Substitutions in a minibinder for an Asaia DUF3293 protein

The starting design is a 71-residue helical minibinder that lays its second and third helices against a DUF3293 domain-containing protein from Asaia. All structures here are predictions, and every binding outcome is computed from them rather than measured.

Target sequence: MRRIRPPGPAILRAYHDTAYRIPPFTLRIGQTLRPWPFSVPALVLIGACNPGGRRMPDRYNQRAMTALHATLDRALRSSGSGFTPVVLCGEGVLGQWQEPFFAVPLSPDRARVLGRQFGQNALVIARRGQKARLVWLCDRLALTEAFKARR

Starting binder: MLKKLYKEVLKLLSKLDPKTYKRFKETYEAQVKFKKKFKKNPQFSKLFNKPIQNYLISQKKAVKEKLKKKS

This is the structural model for those sequences.
């Protein structure tokens, strides 16, 4: 059985230091966006670029983001909502590192499935009135979060 | 076309408070400017057209509901 390695402290620090820009707004892990400008109470920030945090060629990242967009479009329509989903565009920025993402009103469970499907280390969840939080998709980090939620 | 839908929503929002109008205008303009960041890669830039359209459709629904609910 293959042992799953936890993320290193440098990767975790990188996510905490990243500016999540949903122009004209910017948020960071641990910040509450005020005022809340979106028509939905919660958003997940999800991308498909550079899976595992490894730099990929632009053509790969474009294909992955296109596939993610099509999957999101299908998932949000099949929810039975008569509401066209609010999907804004954004970019995670850390120094020279820039990765585009979609901001979507997706349930945390579905967001985790898609994030793992596209090889992402983490998701960002933003809710009205709450600090933006990092949701780690590594099994070890997910166990830690589940333990904390039990309390 | 995005510009036509944008102007339609802007006209409807002109009937609401100026703060909502300004926020919508600033958000749309910022999103279009963000998309233009990727103009050297047109296939990638076009990826963001649908999210902007979805935002405009969502705003149109929201403003129409607010205009219907005025007392």
């Amino acid at each position: 059985m293959r042992r799953i390695r936890p993320p290193g402290p440098a990767i975790l620090r990188a996510y905490h230091d990243t500016a999540y820009r949903i122009p004209p707004f910017t948020l960071r892990i641990g910040q509450t966006l005020r005022p809340w400008p979106f028509s939905v109470p919660a958003l997940v920030l999800i991308g498909a670029c550079n899976p595992g945090g490894r730099r990929m060629p632009d053509r790969y990242n474009q294909r992955a983001m296109t596939a993610l967009h099509a999957t999101l479009d299908r998932a949000l329509r099949s929810s039975g909502s008569g509401f066209t989903p609010v999907v804004l565009c954004g970019e995670g920025v850390l120094g020279q590192w820039q990765e585009p993402f979609f901001a979507v009103p997706l349930s945390p469970d579905r967001a985790r499935v898609l994030g793992r499907q596209f090889g992402q280390n983490a998701l960002v969840i933003a809710r009205r009135g709450q600090k933006a939080r990092l949701v780690w998709l590594c099994d070890r980090l997910a166990l830690t979060e589940a333990f904390k939620a039990r309390r | 076309m995005l510009k036509k839908l944008y102007k339609e929503v802007l006209k409807l929002l002109s009937k609401l408070d100026p703060k909502t109008y300004k926020r919508f205008k600033e958000t749309y303009e910022a999103q279009v400017k963000f998309k233009k960041k990727f103009k050297k890669n047109p296939q990638f830039s076009k990826l963001f057209n649908k999210p902007i359209q979805n935002y405009l459709i969502s705003q149109k629904k929201a403003v129409k509901e607010k205009l219907k609910k005025k007392s």

The binder's helix 2 crosses the target's Pro23–Pro24 loop and the strand running from Leu88 to Glu91. Helix 3 meets that strand too, along with target Phe102 and the helix bearing Met65 and His69. Each step modifies the parent, the best design so far.

1. Gln31Asp, Tyr55Lys and Ser58Thr come together. Binder Gln31 hydrogen-bonds to the backbone of target Pro23 and Cys89, Tyr55 rests on target Leu88, and Ser58 hydrogen-bonds to target Ser39. The trio is expected to reduce affinity sharply, and no reliable binding mode emerges. Aspartate is shorter than glutamine and lacks its hydrogen-bond donor, a plausible cost, though any of the three could be responsible.

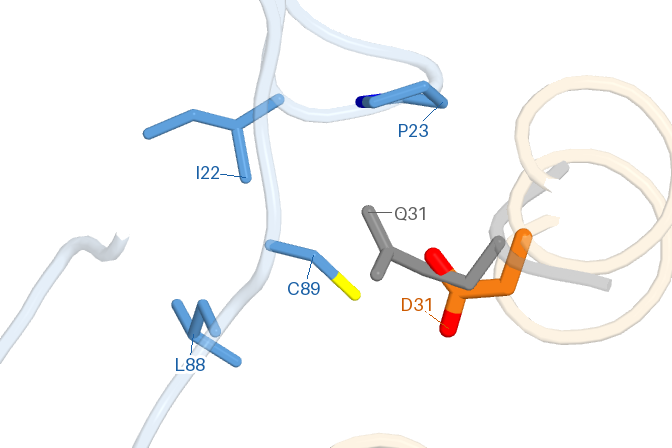
Gln31Asp near target Pro23, Leu88 and Cys89, with the old side chain gray, the new one orange and target residues blue. In every panel, a dashed line is a polar contact in that particular model; only those that persist from model to model count as bonds in the text.

2. Ala30Tyr, Gln31Ile and Lys37Tyr alter helix 2. Ala30 sits against target Pro23 and Pro24, Gln31 bonds to the target backbone, and Lys37 forms a salt bridge with target Glu91 and a hydrogen bond with Gln98. This variant is expected to be a far weaker binder, and its placement is uncertain. Removing two polar anchors while crowding the prolines probably asks too much.

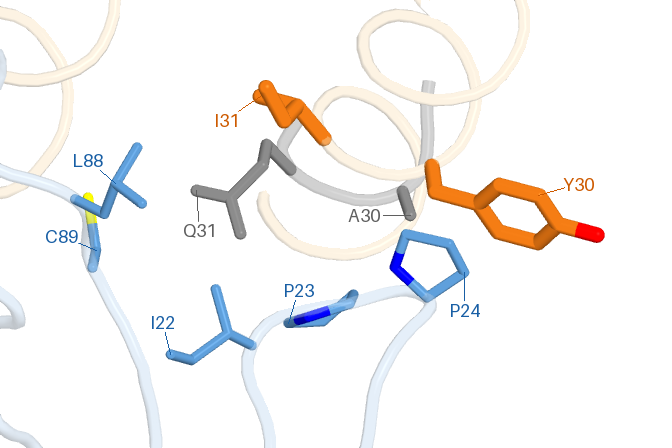
Ala30Tyr and Gln31Ile beside target Pro23, Pro24, Leu88 and Cys89.

3. Phe38Met replaces a binder residue with no persistent target contact. The change is computed to be unfavorable. Methionine just grazes target Glu91, and binder Ser58 loses its bond to target Ser39. The ring may help support the binder's own helices, but that is an inference.

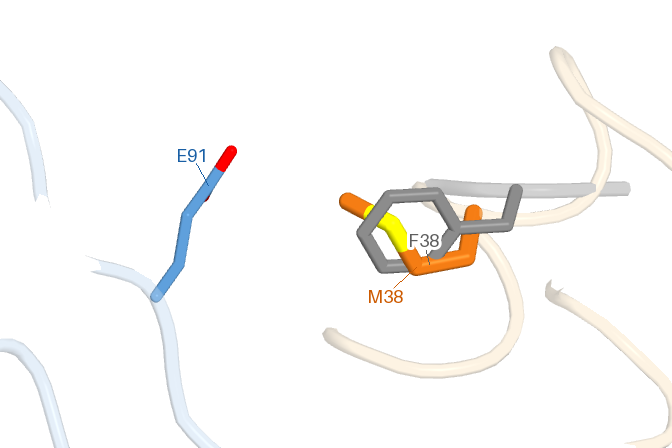
Phe38Met and target Glu91.

4. Ala30Asp is paired with Gln43Arg. Binder Ala30 touches the target's Pro23 and Pro24, while Gln43 has no regular partner. Together they are expected to reduce affinity greatly. Asp30 still meets both prolines and Arg43 finds no lasting contact. A carboxylate pressed against nonpolar rings is the likelier culprit, although it is not tested alone.

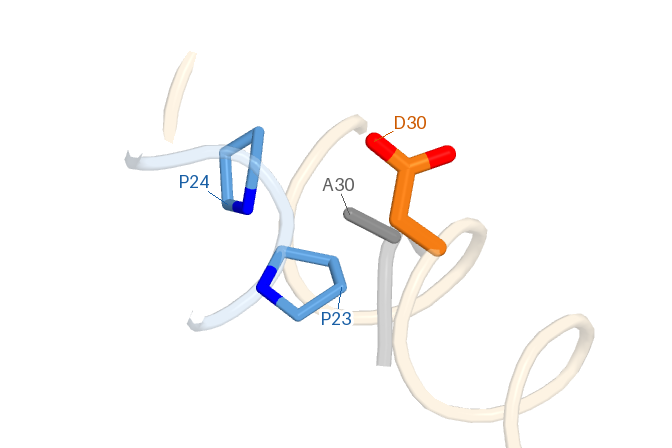
Ala30Asp against target Pro23 and Pro24.

5. Phe38Leu returns to the binder phenylalanine that stays largely clear of the target. The result is expected to be a weaker binder. Leucine also stays clear, and binder Lys37 loses its hydrogen bond to target Gln98. As with methionine, hydrophobicity alone seems not to replace the ring, perhaps because its shape positions neighboring residues.

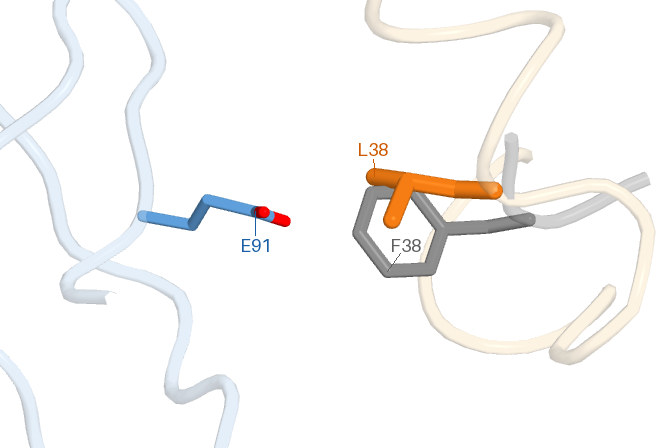
Phe38Leu and target Glu91.

6. Phe44Glu changes a helix 3 residue lying against target Gln62 and Met65. This is computed to be unfavorable. Glutamate keeps the Gln62 contact but gives up Met65, suggesting that the site prefers a broad nonpolar face to a charge.

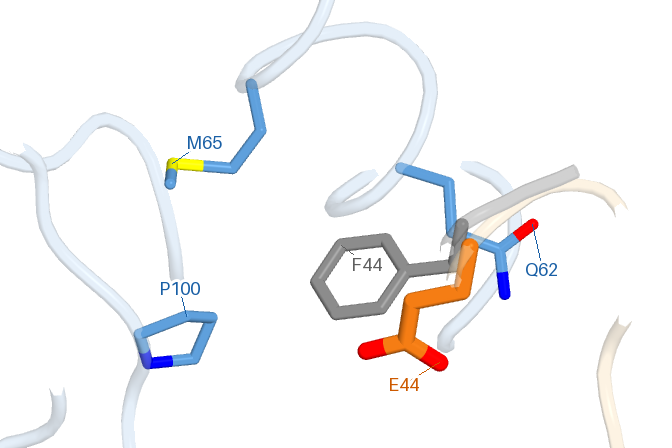
Phe44Glu with target Gln62, Met65 and Pro100.

7. Phe44Tyr, Leu47Lys and Tyr55Lys run along helix 3. Phe44 covers target Gln62 and Met65, Leu47 nestles among Met65, Thr66, His69 and Phe102, and Tyr55 meets Leu88. A much weaker binder is expected, and the model cannot dock it convincingly. Two lysines on a largely hydrophobic face would be costly to bury, though their effects cannot be separated from that of Tyr44.

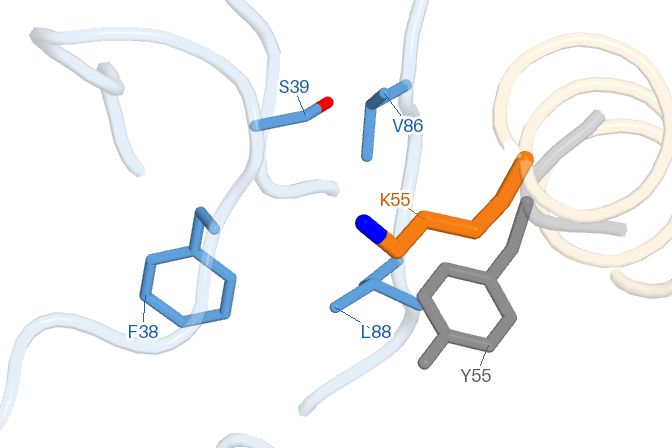
Tyr55Lys near target Phe38, Ser39, Val86 and Leu88, with the variant laid onto the parent's pose.

8. Glu26Pro, Phe34Tyr and Asn41Asp are combined. Binder Glu26 and Asn41 only brush target Pro24 and Gln62, respectively, whereas Phe34 lies across target Pro23 and Cys89 to Glu91. The combination is computed to be strongly unfavorable, leaving the binding geometry unresolved. Proline could distort helix 2, or the added hydroxyl could fit poorly against the strand.

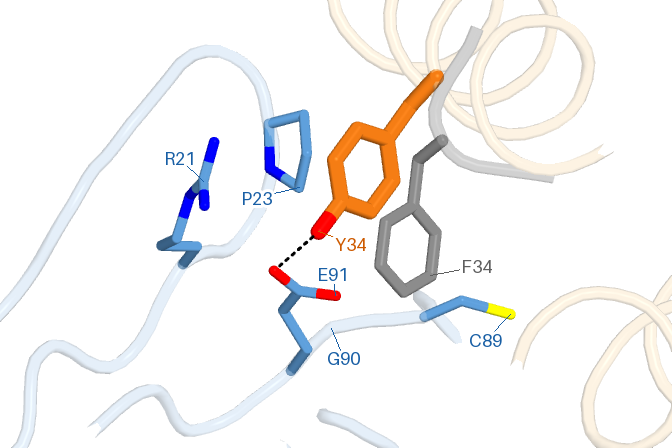
Phe34Tyr over target Pro23, Cys89, Gly90 and Glu91.

9. Asn41Tyr enlarges the binder loop residue that skims target Gln62. It is expected to reduce affinity. Tyrosine does gain a hydrogen bond to target Asp58, so the contacts do not explain the outcome. Asparagine may simply suit the turn between the helices better.

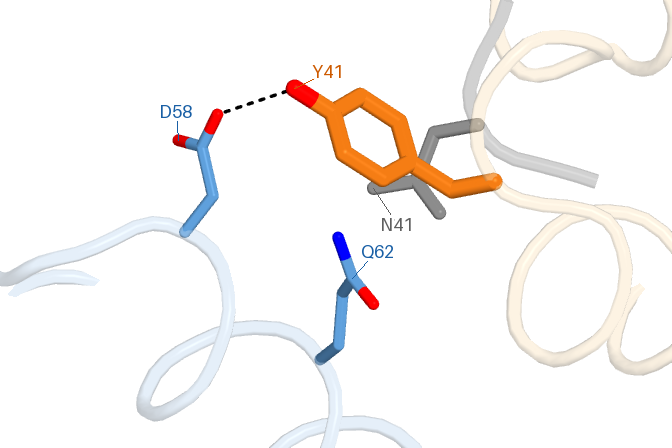
Asn41Tyr near target Asp58 and Gln62.

10. Phe38Asn, Phe44Leu and Lys50Gln form this step. Binder Phe38 has no stable contact, Phe44 meets target Gln62 and Met65, and Lys50 touches target His69 near the like-charged Arg77. The set is computed to be unfavorable. Gln50 retains His69 and Asn38 stays unengaged, but Leu44 loses Gln62, and the Ser58 bond to target Ser39 disappears. Losing two aromatic rings may outweigh any relief of charge repulsion.

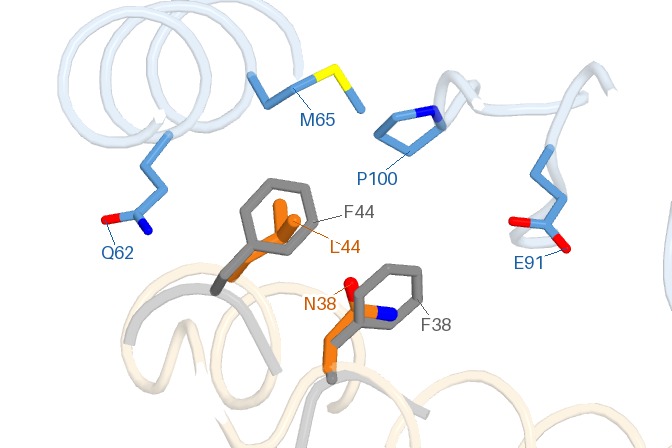
Phe44Leu and Phe38Asn with target Gln62, Met65, Glu91 and Pro100.

11. Lys37Ile accompanies Leu47Phe. Lys37 pairs with target Glu91, and Leu47 fits between the target's helix and Phe102. The pair is expected to reduce affinity severely, with no trustworthy complex predicted. The salt bridge is necessarily gone, and a rigid ring may be too large for leucine's space; either could account for it.

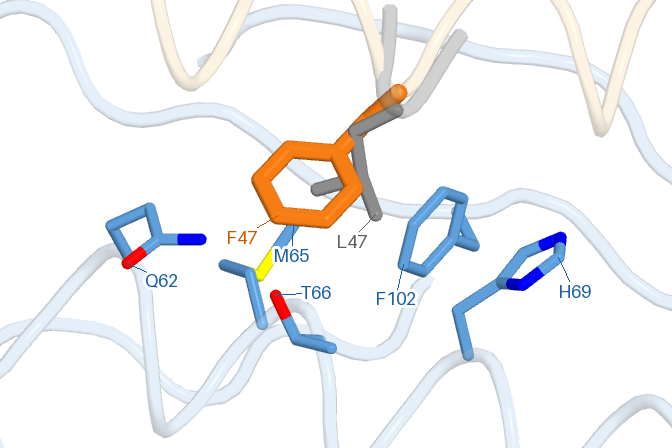
Leu47Phe among target Met65, Thr66, His69 and Phe102.

12. Thr27Ile changes the helix 2 residue resting on target Pro24. It is expected to enhance affinity, and this variant becomes the parent. Isoleucine reaches target Phe25, binder Glu26 settles against target Pro24 and Phe25, and binder Gln43 meets target Gln62. Trading a hydroxyl for more hydrocarbon probably suits this nonpolar patch. The Ser58 bond to target Ser39 is lost here too, so it appears dispensable.

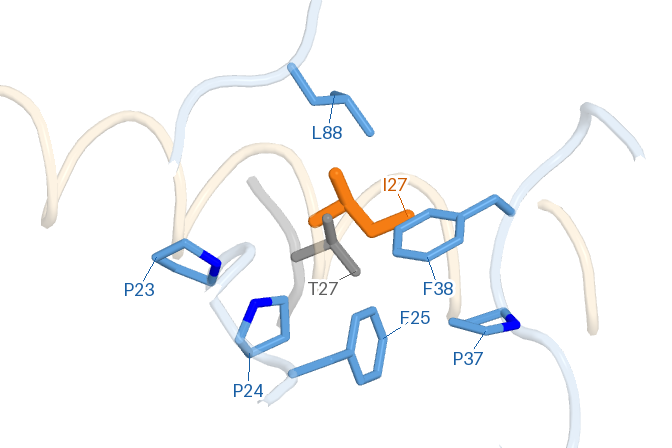
Thr27Ile beside target Pro24, Phe25, Phe38 and Leu88.

13. Arg23Tyr, Leu47Gln and Lys50Asn are made together. In the parent, Arg23 touches target Phe25 and Pro37, Leu47 touches Met65, Thr66 and Phe102, and Lys50 touches His69. The variant is expected to be a far weaker binder. Tyr23 adds target Pro35 and Asn50 keeps His69. Gln47 hydrogen-bonds to target Thr66 but abandons Met65 and Phe102, while binder Gln31 loses its bond to target Pro23. The new polar contact probably cannot repay the lost hydrophobic packing.

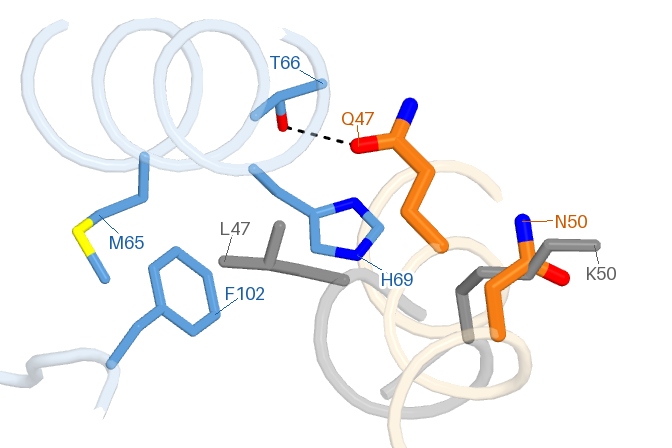
Leu47Gln and Lys50Asn with target Met65, Thr66, His69 and Phe102.

14. Ser58Phe and Lys61Met lie late in helix 3, where Ser58 lightly contacts target Thr84 and Val86, and Lys61 grazes Gly82 and Phe83. Predicted affinity is essentially unchanged, so the parent stays. Phe58 leans on target Val86, while Met61 holds no contact. This edge may be tolerant, or the two effects may cancel.

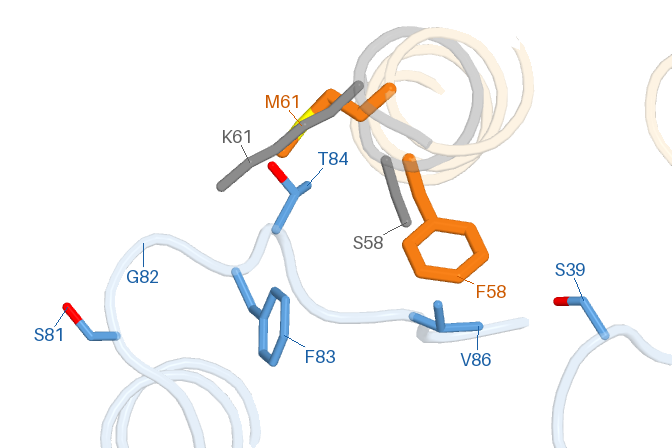
Ser58Phe and Lys61Met near target Gly82, Phe83, Thr84 and Val86.

15. Arg23Asn is joined by Pro51Val. Binder Arg23 lies against target Phe25 and Pro37, and Pro51 against His69, Val87 and Cys89. The pair is computed to be favorable and is carried forward. Asn23 keeps only Pro37, while Val51 retains proline's partners and adds target Leu88 and Phe102. Binder Ile27 also gains target Phe38 and Leu88. Valine plausibly fills the site better and restores a backbone NH to helix 3, although Asn23 may contribute.

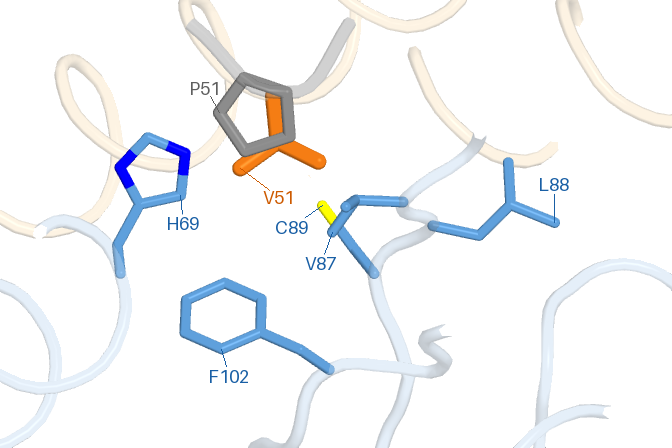
Pro51Val among target His69, Val87, Leu88, Cys89 and Phe102.

16. Glu26Ala, Lys61Arg and Ala62Glu affect the margins. Binder Glu26 now only skims target Pro24, and neither Lys61 nor Ala62 holds a target contact. This design is expected to be a stronger binder and becomes the parent. Ala26 remains peripheral, Arg61 lies against target Phe83, and Glu62 hydrogen-bonds to target Ser39. Binder Asn54 and Ser58 gain target Thr84 and Val86, respectively, though Ile27 loses Leu88. The longer side chains may secure this end of helix 3, but no substitution can be credited alone.

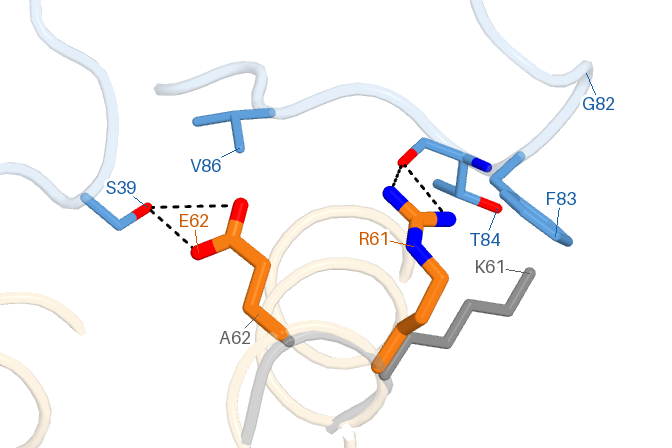
Ala62Glu and Lys61Arg near target Ser39, Phe83, Thr84 and Val86.

17. Ala30Pro changes the small binder residue facing target Pro23 and Pro24. It is computed to be strongly unfavorable. Proline keeps both contacts, but despite gains elsewhere, its neighbors lose theirs: binder Ile27 with target Phe25, and binder Gln31 and Phe34 with target Pro23, the former a hydrogen bond. A mid-helix proline probably bends helix 2 out of position.

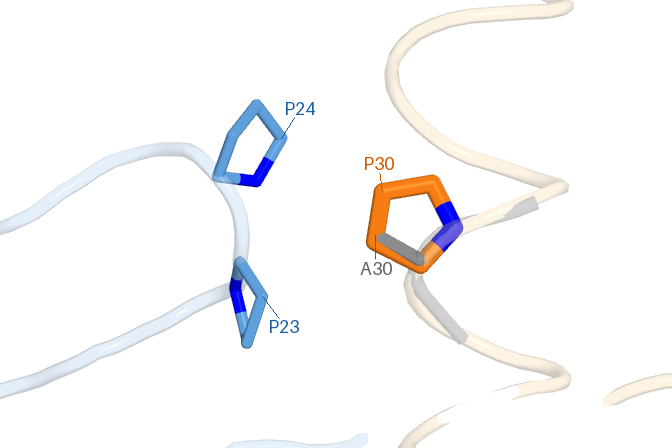
Ala30Pro against target Pro23 and Pro24.

The best design comes from step 16 and carries Arg23Asn, Glu26Ala, Thr27Ile, Pro51Val, Lys61Arg and Ala62Glu. It is expected to be a much stronger binder than the starting design, and its interface is predicted with confidence.

Final binder: MLKKLYKEVLKLLSKLDPKTYKNFKAIYEAQVKFKKKFKKNPQFSKLFNKVIQNYLISQKREVKEKLKKKS

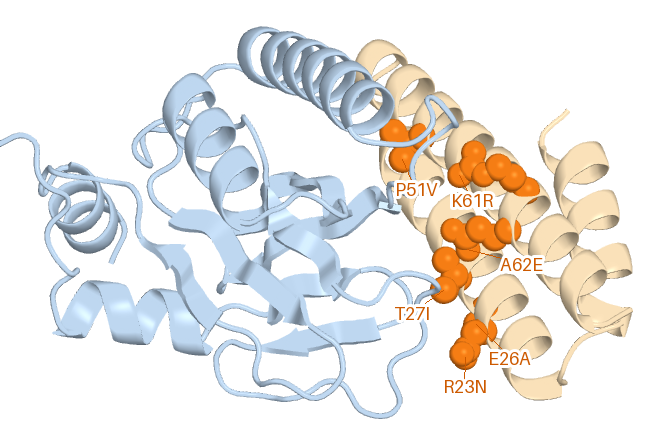
The final complex, with the target pale blue, the binder pale orange and side chains that differ from the start as orange spheres.

For this target, the predictions favor a hydrophobic center held by a few polar contacts. On binder helix 2, they favor isoleucine at 27 beside target Phe25, a small, helix-friendly alanine at 30 against the prolines, and phenylalanine at 34 over the strand. Gln31 supplies hydrogen bonds to the target backbone and Lys37 pairs with target Glu91, although positions 31, 34 and 37 are only ever changed in combinations.

On helix 3, they favor phenylalanine at 44 and medium aliphatic residues at 47 and 51, covering target Met65, His69, Cys89 and Phe102. Binder Phe48, never varied, and Tyr55 extend that face, while long charged residues at 61 and 62 suit its rim. The predictions argue against charges on the nonpolar face, prolines within helix 2, and replacing binder Phe38 or Asn41 merely because they start with little target contact.